Variants of a nanobody against an EscE/YscE/SsaE family co-chaperone

The target is an EscE/YscE/SsaE family type III secretion system needle protein co-chaperone from Gammaproteobacteria: MTDKSKNDENIHLSTIEEQLIEDKDGSYRDQLLSQLFSEASRLKGLKDQGAAPEDFSKIDSLLTAVVAAMEVVDKSWKQHHGQSKA

The starting binder is a nanobody, numbered sequentially along its chain: QVQLQESGGGLVQAGGSLRLSCAASGRTVSDLDMGWYRQAPGKEREFVATILPSEPRLYADSVKGRFTISRDNAKNTVYLQMNSLKPEDTAVYYCAATTLRIILLMDDSDPNLYWGQGTQVTVSS

A model of the two together, with the target as the first chain:
Amino acid sequence: MTDKSKNDENIHLSTIEEQLIEDKDGSYRDQLLSQLFSEASRLKGLKDQGAAPEDFSKIDSLLTAVVAAMEVVDKSWKQHHGQSKA
Amino acid sequence: QVQLQESGGGLVQAGGSLRLSCAASGRTVSDLDMGWYRQAPGKEREFVATILPSEPRLYADSVKGRFTISRDNAKNTVYLQMNSLKPEDTAVYYCAATTLRIILLMDDSDPNLYWGQGTQVTVSS
């Protein structure tokens, strides 16, 4: 349980943010959003089907997290590239 | 209070094209994220396309390559260009908008979503 293992996970997230910074045309942003959207759509479908009560809370929590991740990707890209306006 | 006005629906033969427009009014238009849903008879409303604040465009798999969403921020108007239309594209198309998160994609029952009245698209074979 070393801080290096958790830092390595944070390094992976930093790598994603780094790729978003390099992503001038938005291709990487679009790839991430497409993957997240696909998962969110699957989770919403499961939730709307009336999943078993014990699973509903987990599915709802996962859906919320995926949507939040999509929002972070979009905002991070806009923050780095919208500021340049170039 | 936000009002959404769709236009451009109609009857078209398979393989044809239509362009839908959605104009927002009633609020500062730059505060809205906008997109499209559709509902065929007897089916639940389904996501079609959205354009996000940083300008990525997301599409349902069933319309990728055939539909193109675009936005004119000066007019706060979103367009949906529909090419290579198929009979299964027949539906009422709804414009949707929100000032909140990317809720347009996931929760069509959220009270913070604003909906237009819908425009009918009918694709004959």

All structures and binding outcomes here are computed predictions, not measurements.

The first variant changes P to S at position 53 in CDR2, where the proline only grazes target D74 and K78. Were the binder to take on this mutation, its predicted binding would be about the same. The serine forms a hydrogen bond to target D74, apparently with little net benefit, and the starting design remains the baseline.

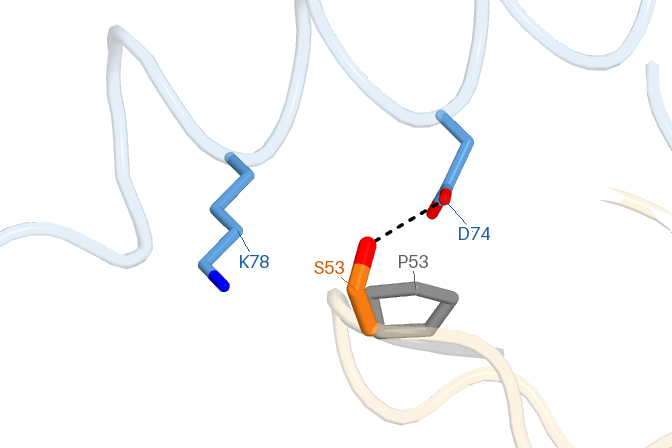
P to S at position 53, with the old side chain in gray, the new one in orange, and target D74 and K78 in blue. Only one of the repeated predictions is pictured each time, with dashes for its possible hydrogen bonds; the discussion ignores those that don't recur across predictions.

The neighboring binder residue, which rests against target D74, is changed from L to N at position 52. The resulting complex is predicted to be looser than the baseline complex. The variant cannot be placed reliably on the target, so a loss of nonpolar packing is only a possible explanation.

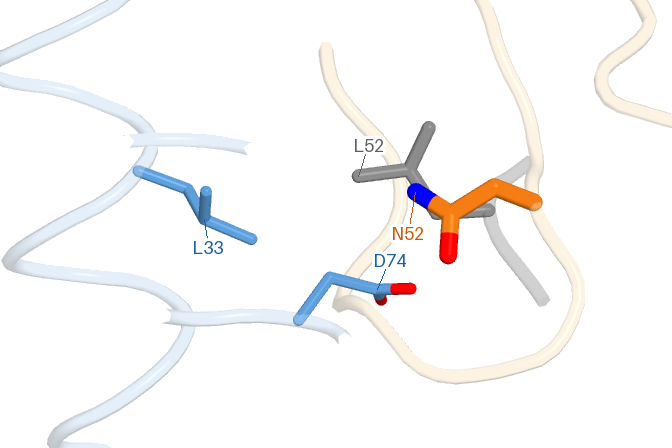
L to N at position 52, overlaid on the earlier pose, with target L33 and D74.

Binder S54 hydrogen bonds to target D74, makes backbone hydrogen bonds with R29 and D74, and lies against W77 and K78. All told, the variant with S to Y at position 54 is predicted to bind more weakly. No dependable pose emerges, but a tyrosine ring may be too large for so closely surrounded a site.

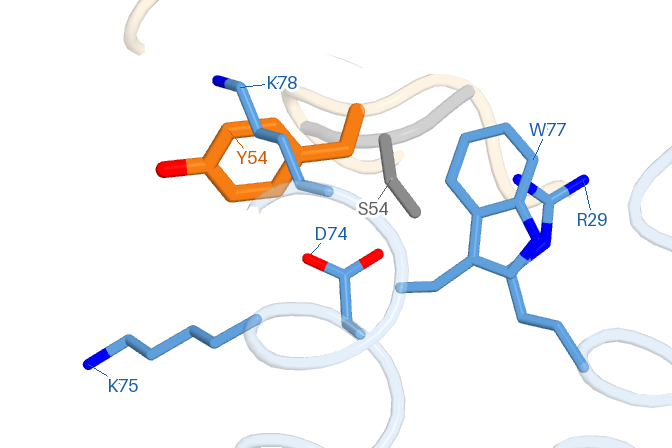
S to Y at position 54, overlaid on the earlier pose, with target R29, D74, W77 and K78.

Binder P56, also in CDR2, contacts target R29 and L33. With P to T at position 56, the binder is expected to bind much more tightly. Threonine keeps the contact with L33, adds one with D30, and hydrogen bonds to R29 and D30. Unlike proline, it has a hydroxyl and a backbone NH, which probably suit this charged stretch of target helix. This variant becomes the baseline.

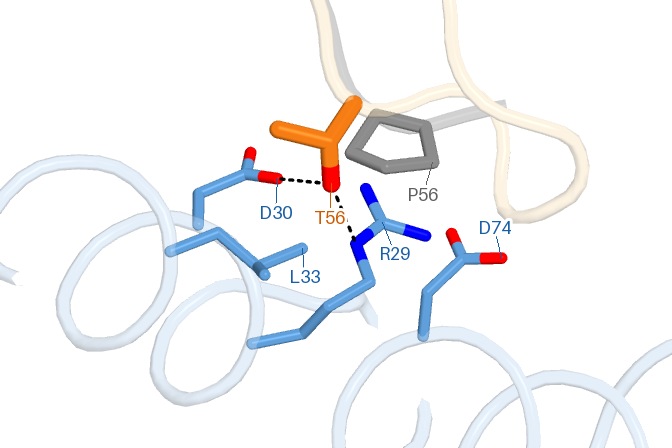
P to T at position 56, with target R29, D30, L33 and D74.

A change is made where the binder just brushes target R29: E to G at position 55. The computed outcome is a large improvement, and the mutation is carried forward. Glycine has equally little contact with R29, so the contacts do not explain the gain. It may allow a backbone turn that positions binder S54 and T56 well.

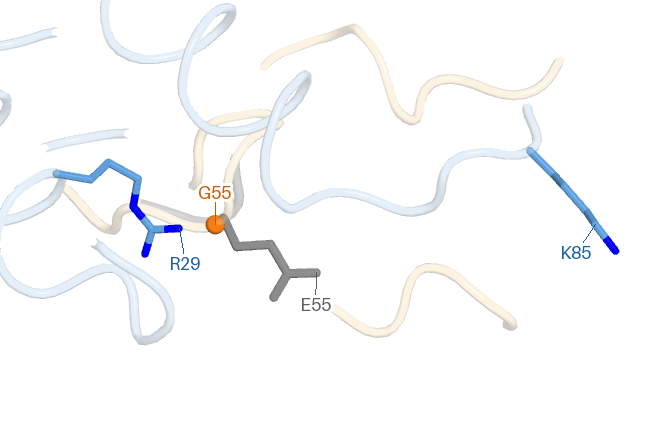
E to G at position 55, with target R29 and K85.

The same site, still at the fringe of target R29, next undergoes G to A at position 55. The prediction is a large regression from the baseline. Alanine scarcely reaches R29 either, while binder S54 loses its packing against target W77 and binder M106 meets target K44. That one methyl group costs so much suggests that the loop depends on the conformational freedom of glycine.

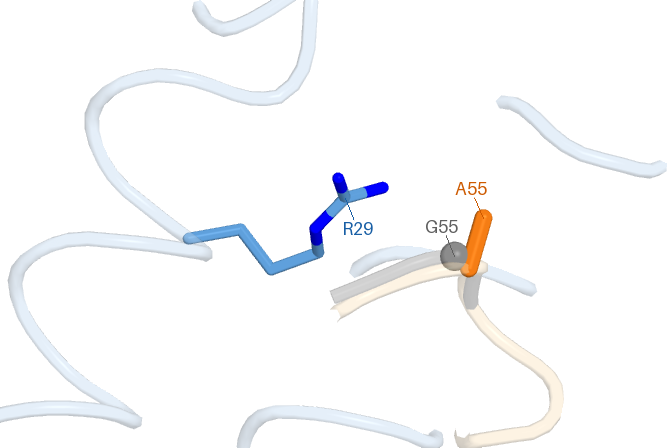
G to A at position 55, with target R29.

The next variant combines P to Q at position 53 with M to G at position 106 in CDR3. In the baseline, the proline lies against target K78 and the methionine has no persistent target contact. Were the binder to adopt both, predicted binding would improve. Glutamine keeps the packing on K78 and adds a hydrogen bond to it, while glycine also lacks a stable partner. Elsewhere, binder D33 approaches the like-charged target D74, and binder L52, S54 and L105 lose packing with target L33, D74 and T64, respectively. The new bond may help, but neither mutation can be credited alone. Both enter the baseline.

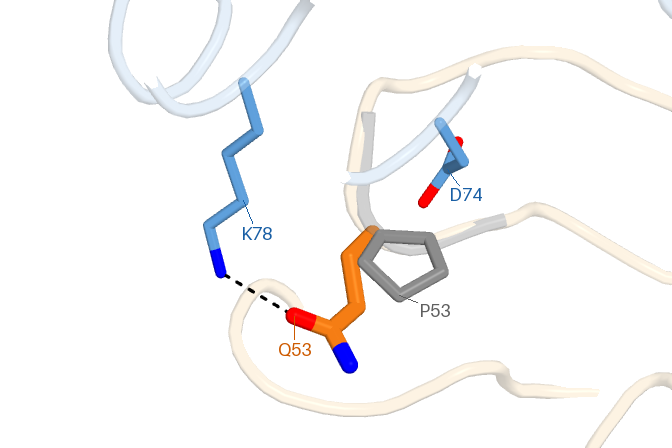
P to Q at position 53, with target D74 and K78.

Mutating T to D at position 56 replaces the threonine that bonds to target R29 and D30 and touches L33. The modelled complex is likely far looser than that of the baseline. The pose shifts, and the aspartate bonds to target S34 instead. Binder D31 loses its salt bridge to target K78, and binder L52 leaves target D74. Repulsion between the new carboxylate and target D30 is a plausible cause.

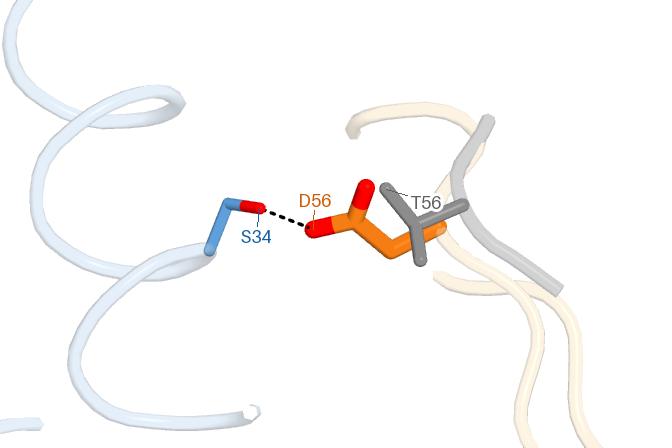
T to D at position 56, with target S34 and the old binder overlaid on the new pose.

Another variant introduces L to K at position 52, where the leucine still leans on target D74. Overall, it is predicted to bind far more weakly. Although lysine could in principle pair with D74, no trustworthy pose is obtained. Together with the asparagine result, this suggests that the site needs a nonpolar side chain despite the nearby acid.

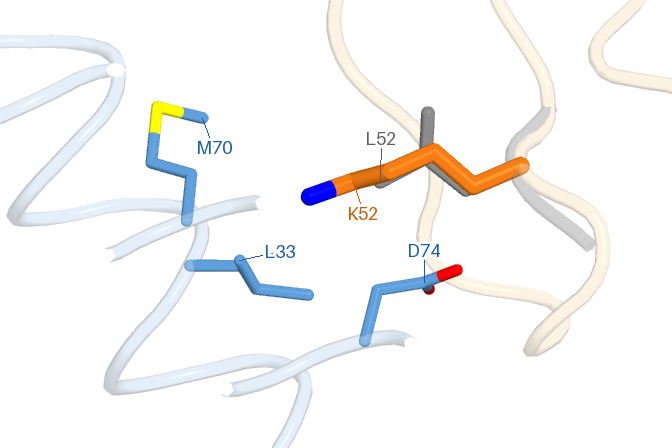
L to K at position 52, overlaid on the earlier pose, with target L33, M70 and D74.

The mutation T to S at position 56 removes a methyl group from the residue facing target R29, D30 and L33. With it, the binder is expected to bind about as tightly. Serine keeps the hydrogen bond to D30 and touches R29, but gives up the bond to R29 and the contact with L33. A small hydroxyl residue able to bond with D30 thus seems to be what matters. The baseline keeps threonine.

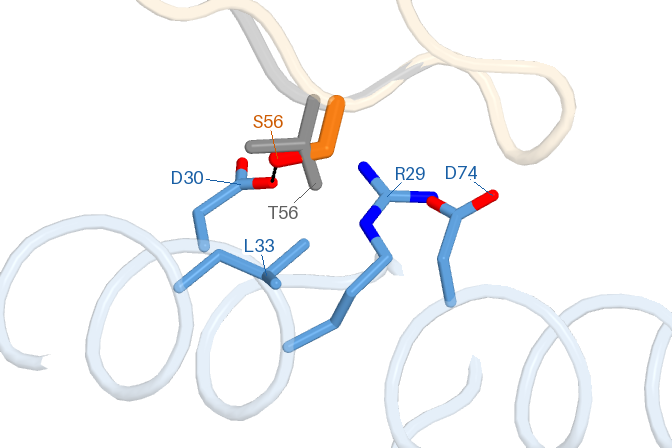
T to S at position 56, with target R29, D30, L33 and D74.

Two changes are then made together: Q to S at position 53 and R to I at position 57. The glutamine bonds to target K78, whereas the arginine has no lasting target contact. Predicted binding is essentially unchanged, and neither is kept. Serine also bonds to K78, and isoleucine stays uninvolved. Binder S54 gains packing on target K78 but loses its backbone bond to D74, and the salt bridge from binder D31 disappears. These changes may offset one another, and glutamine does not appear uniquely suited to its site.

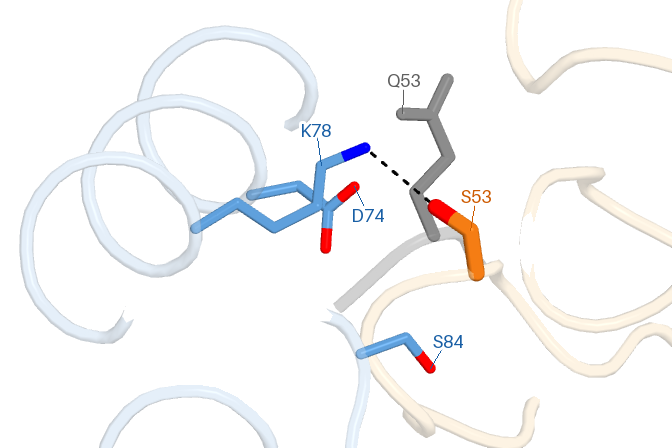
Q to S at position 53, with target D74, K78 and S84.

In CDR3, L to F at position 105 enlarges a residue that sits against target L63 and V67. The prediction is no real change from the baseline, which retains leucine. Phenylalanine contacts target L63 and T64, while binder L104 loses touch with target M70. The ring seems to trade one patch of helix for another.

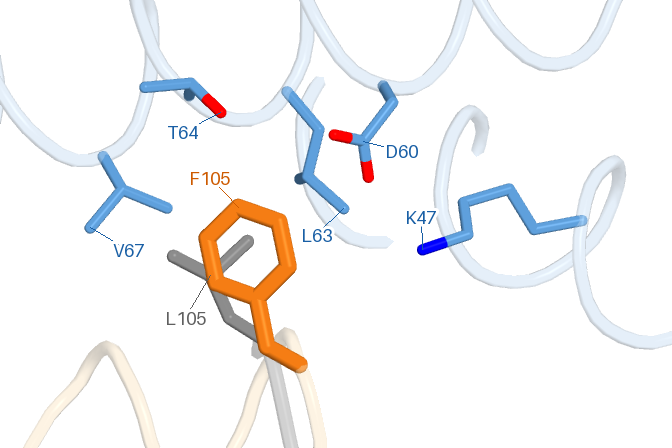
L to F at position 105, with target L63, T64 and V67 among the residues drawn.

The next variant pairs S to K at position 54 with G to I at position 55. The serine bonds to target R29 and D74 and touches W77, while the glycine hardly meets R29. Were the binder to carry both, the predicted result would be a large loss of binding. Isoleucine packs against R29, but lysine finds no steady partner, and binder D31 and L52 lose target K78 and D74, respectively. Removing the serine's bonds, restricting the backbone, or both could be responsible.

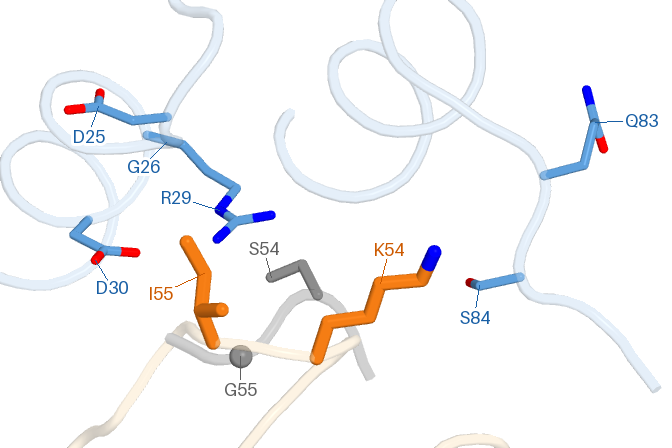
S to K at position 54 and G to I at position 55, with target residues including R29, D30 and Q83, and the old binder overlaid on the new pose.

That serine, bridging target R29 and D74, is also replaced in a variant combining S to F at position 54 with L to V at position 58, where the leucine contacts target F37. This complex is predicted to be much looser than the baseline complex. In a shifted pose, the phenylalanine lies across target D30, L33, S34, F37 and M70. Valine still reaches target F37, but binder F47 no longer does, and binder D31 loses its salt bridge. The new packing probably cannot replace the serine's hydrogen bonds, although the valine may share the blame.

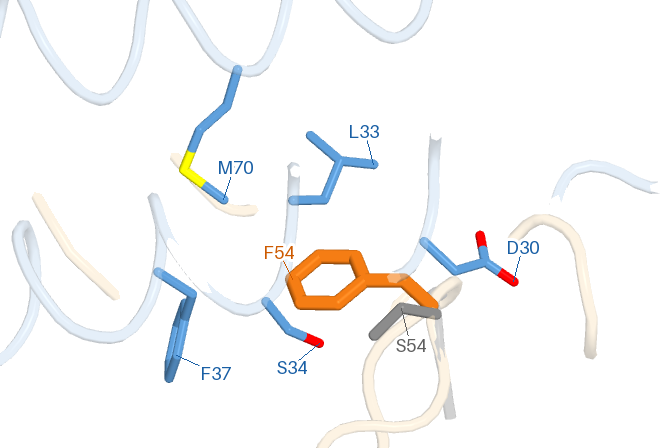
S to F at position 54, with target D30, L33, S34, F37 and M70, and the old binder overlaid on the new pose.

Another pairing joins T to S at position 56 with L to F at position 104. The threonine engages target R29, D30 and L33, and the leucine nestles among target F37, A40, V67 and M70. On balance, the variant is predicted to bind no differently, and it is not retained. Serine again bonds to D30. Phenylalanine extends to target S41, K44 and L63 but leaves M70, and binder R101 loses its salt bridge to target E71. This largely nonpolar patch apparently accepts a ring without rewarding it.

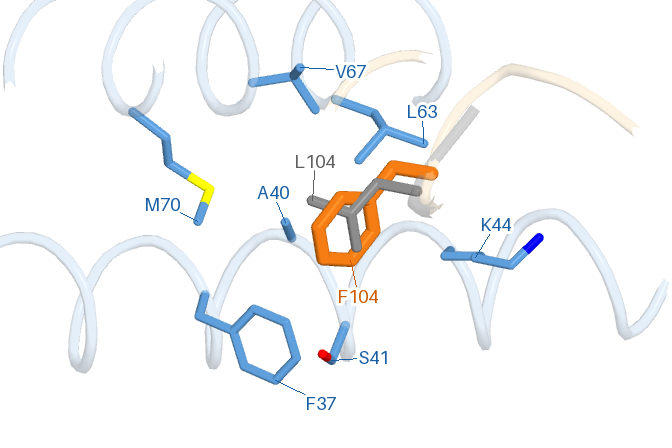
L to F at position 104, with target F37, A40, S41, K44, L63, V67 and M70.

The mutation T to K at position 56 puts a long, positive side chain in place of the threonine bonded to target R29 and D30. With it, the binder is expected to bind far less tightly. Lysine still touches target D30 and L33 but makes neither hydrogen bond, and binder L104 loses target M70. Its length, and perhaps its charge near R29, may prevent the close bond to D30 that threonine and serine share.

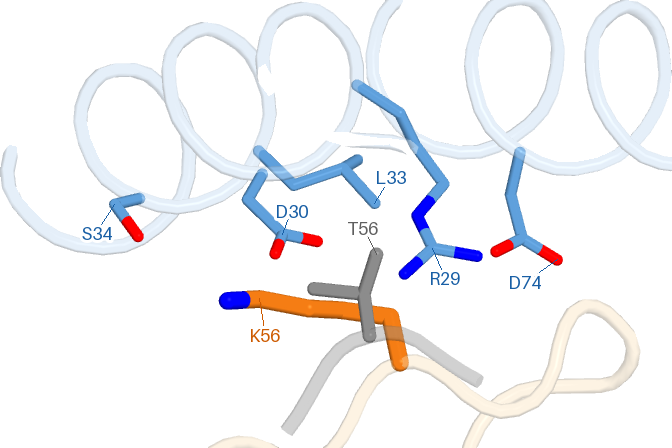
T to K at position 56, with target R29, D30, L33, S34 and D74.

The best design overall carries P to Q at position 53, E to G at position 55, P to T at position 56 and M to G at position 106, and is predicted to bind far better than the starting nanobody. Its sequence is: QVQLQESGGGLVQAGGSLRLSCAASGRTVSDLDMGWYRQAPGKEREFVATILQSGTRLYADSVKGRFTISRDNAKNTVYLQMNSLKPEDTAVYYCAATTLRIILLGDDSDPNLYWGQGTQVTVSS

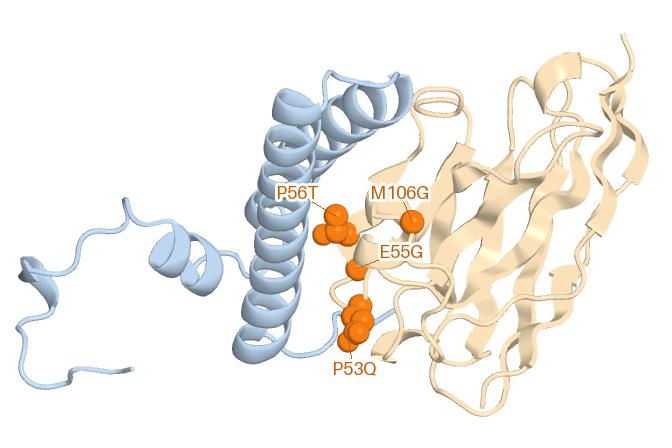
The final complex, with the target in pale blue, the binder in pale orange and the side chains that differ from the start as orange spheres.

Against this target, the predictions favor a CDR2 of small residues that hydrogen bond to the helical residues R29, D30 and D74. In the binder, this means serine at position 54, glycine at 55, and threonine or serine at 56, supported by a nonpolar leucine at 52. Position 53 is more permissive, with either glutamine or serine able to reach target K78.

Around this loop, the modelled interface relies on nonpolar packing. Binder F47 and L58 meet target F37, while binder L100, L104 and L105 cover target F37, A40, L63, V67 and M70. Leucine suffices at positions 104 and 105, where phenylalanine brings no evident gain. Salt bridges join binder D31 to target K78 and binder R101 to target E71. The predictions disfavor polar or charged replacements at binder position 52, bulky residues at 54, added side chains at 55, and proline or either charge at 56.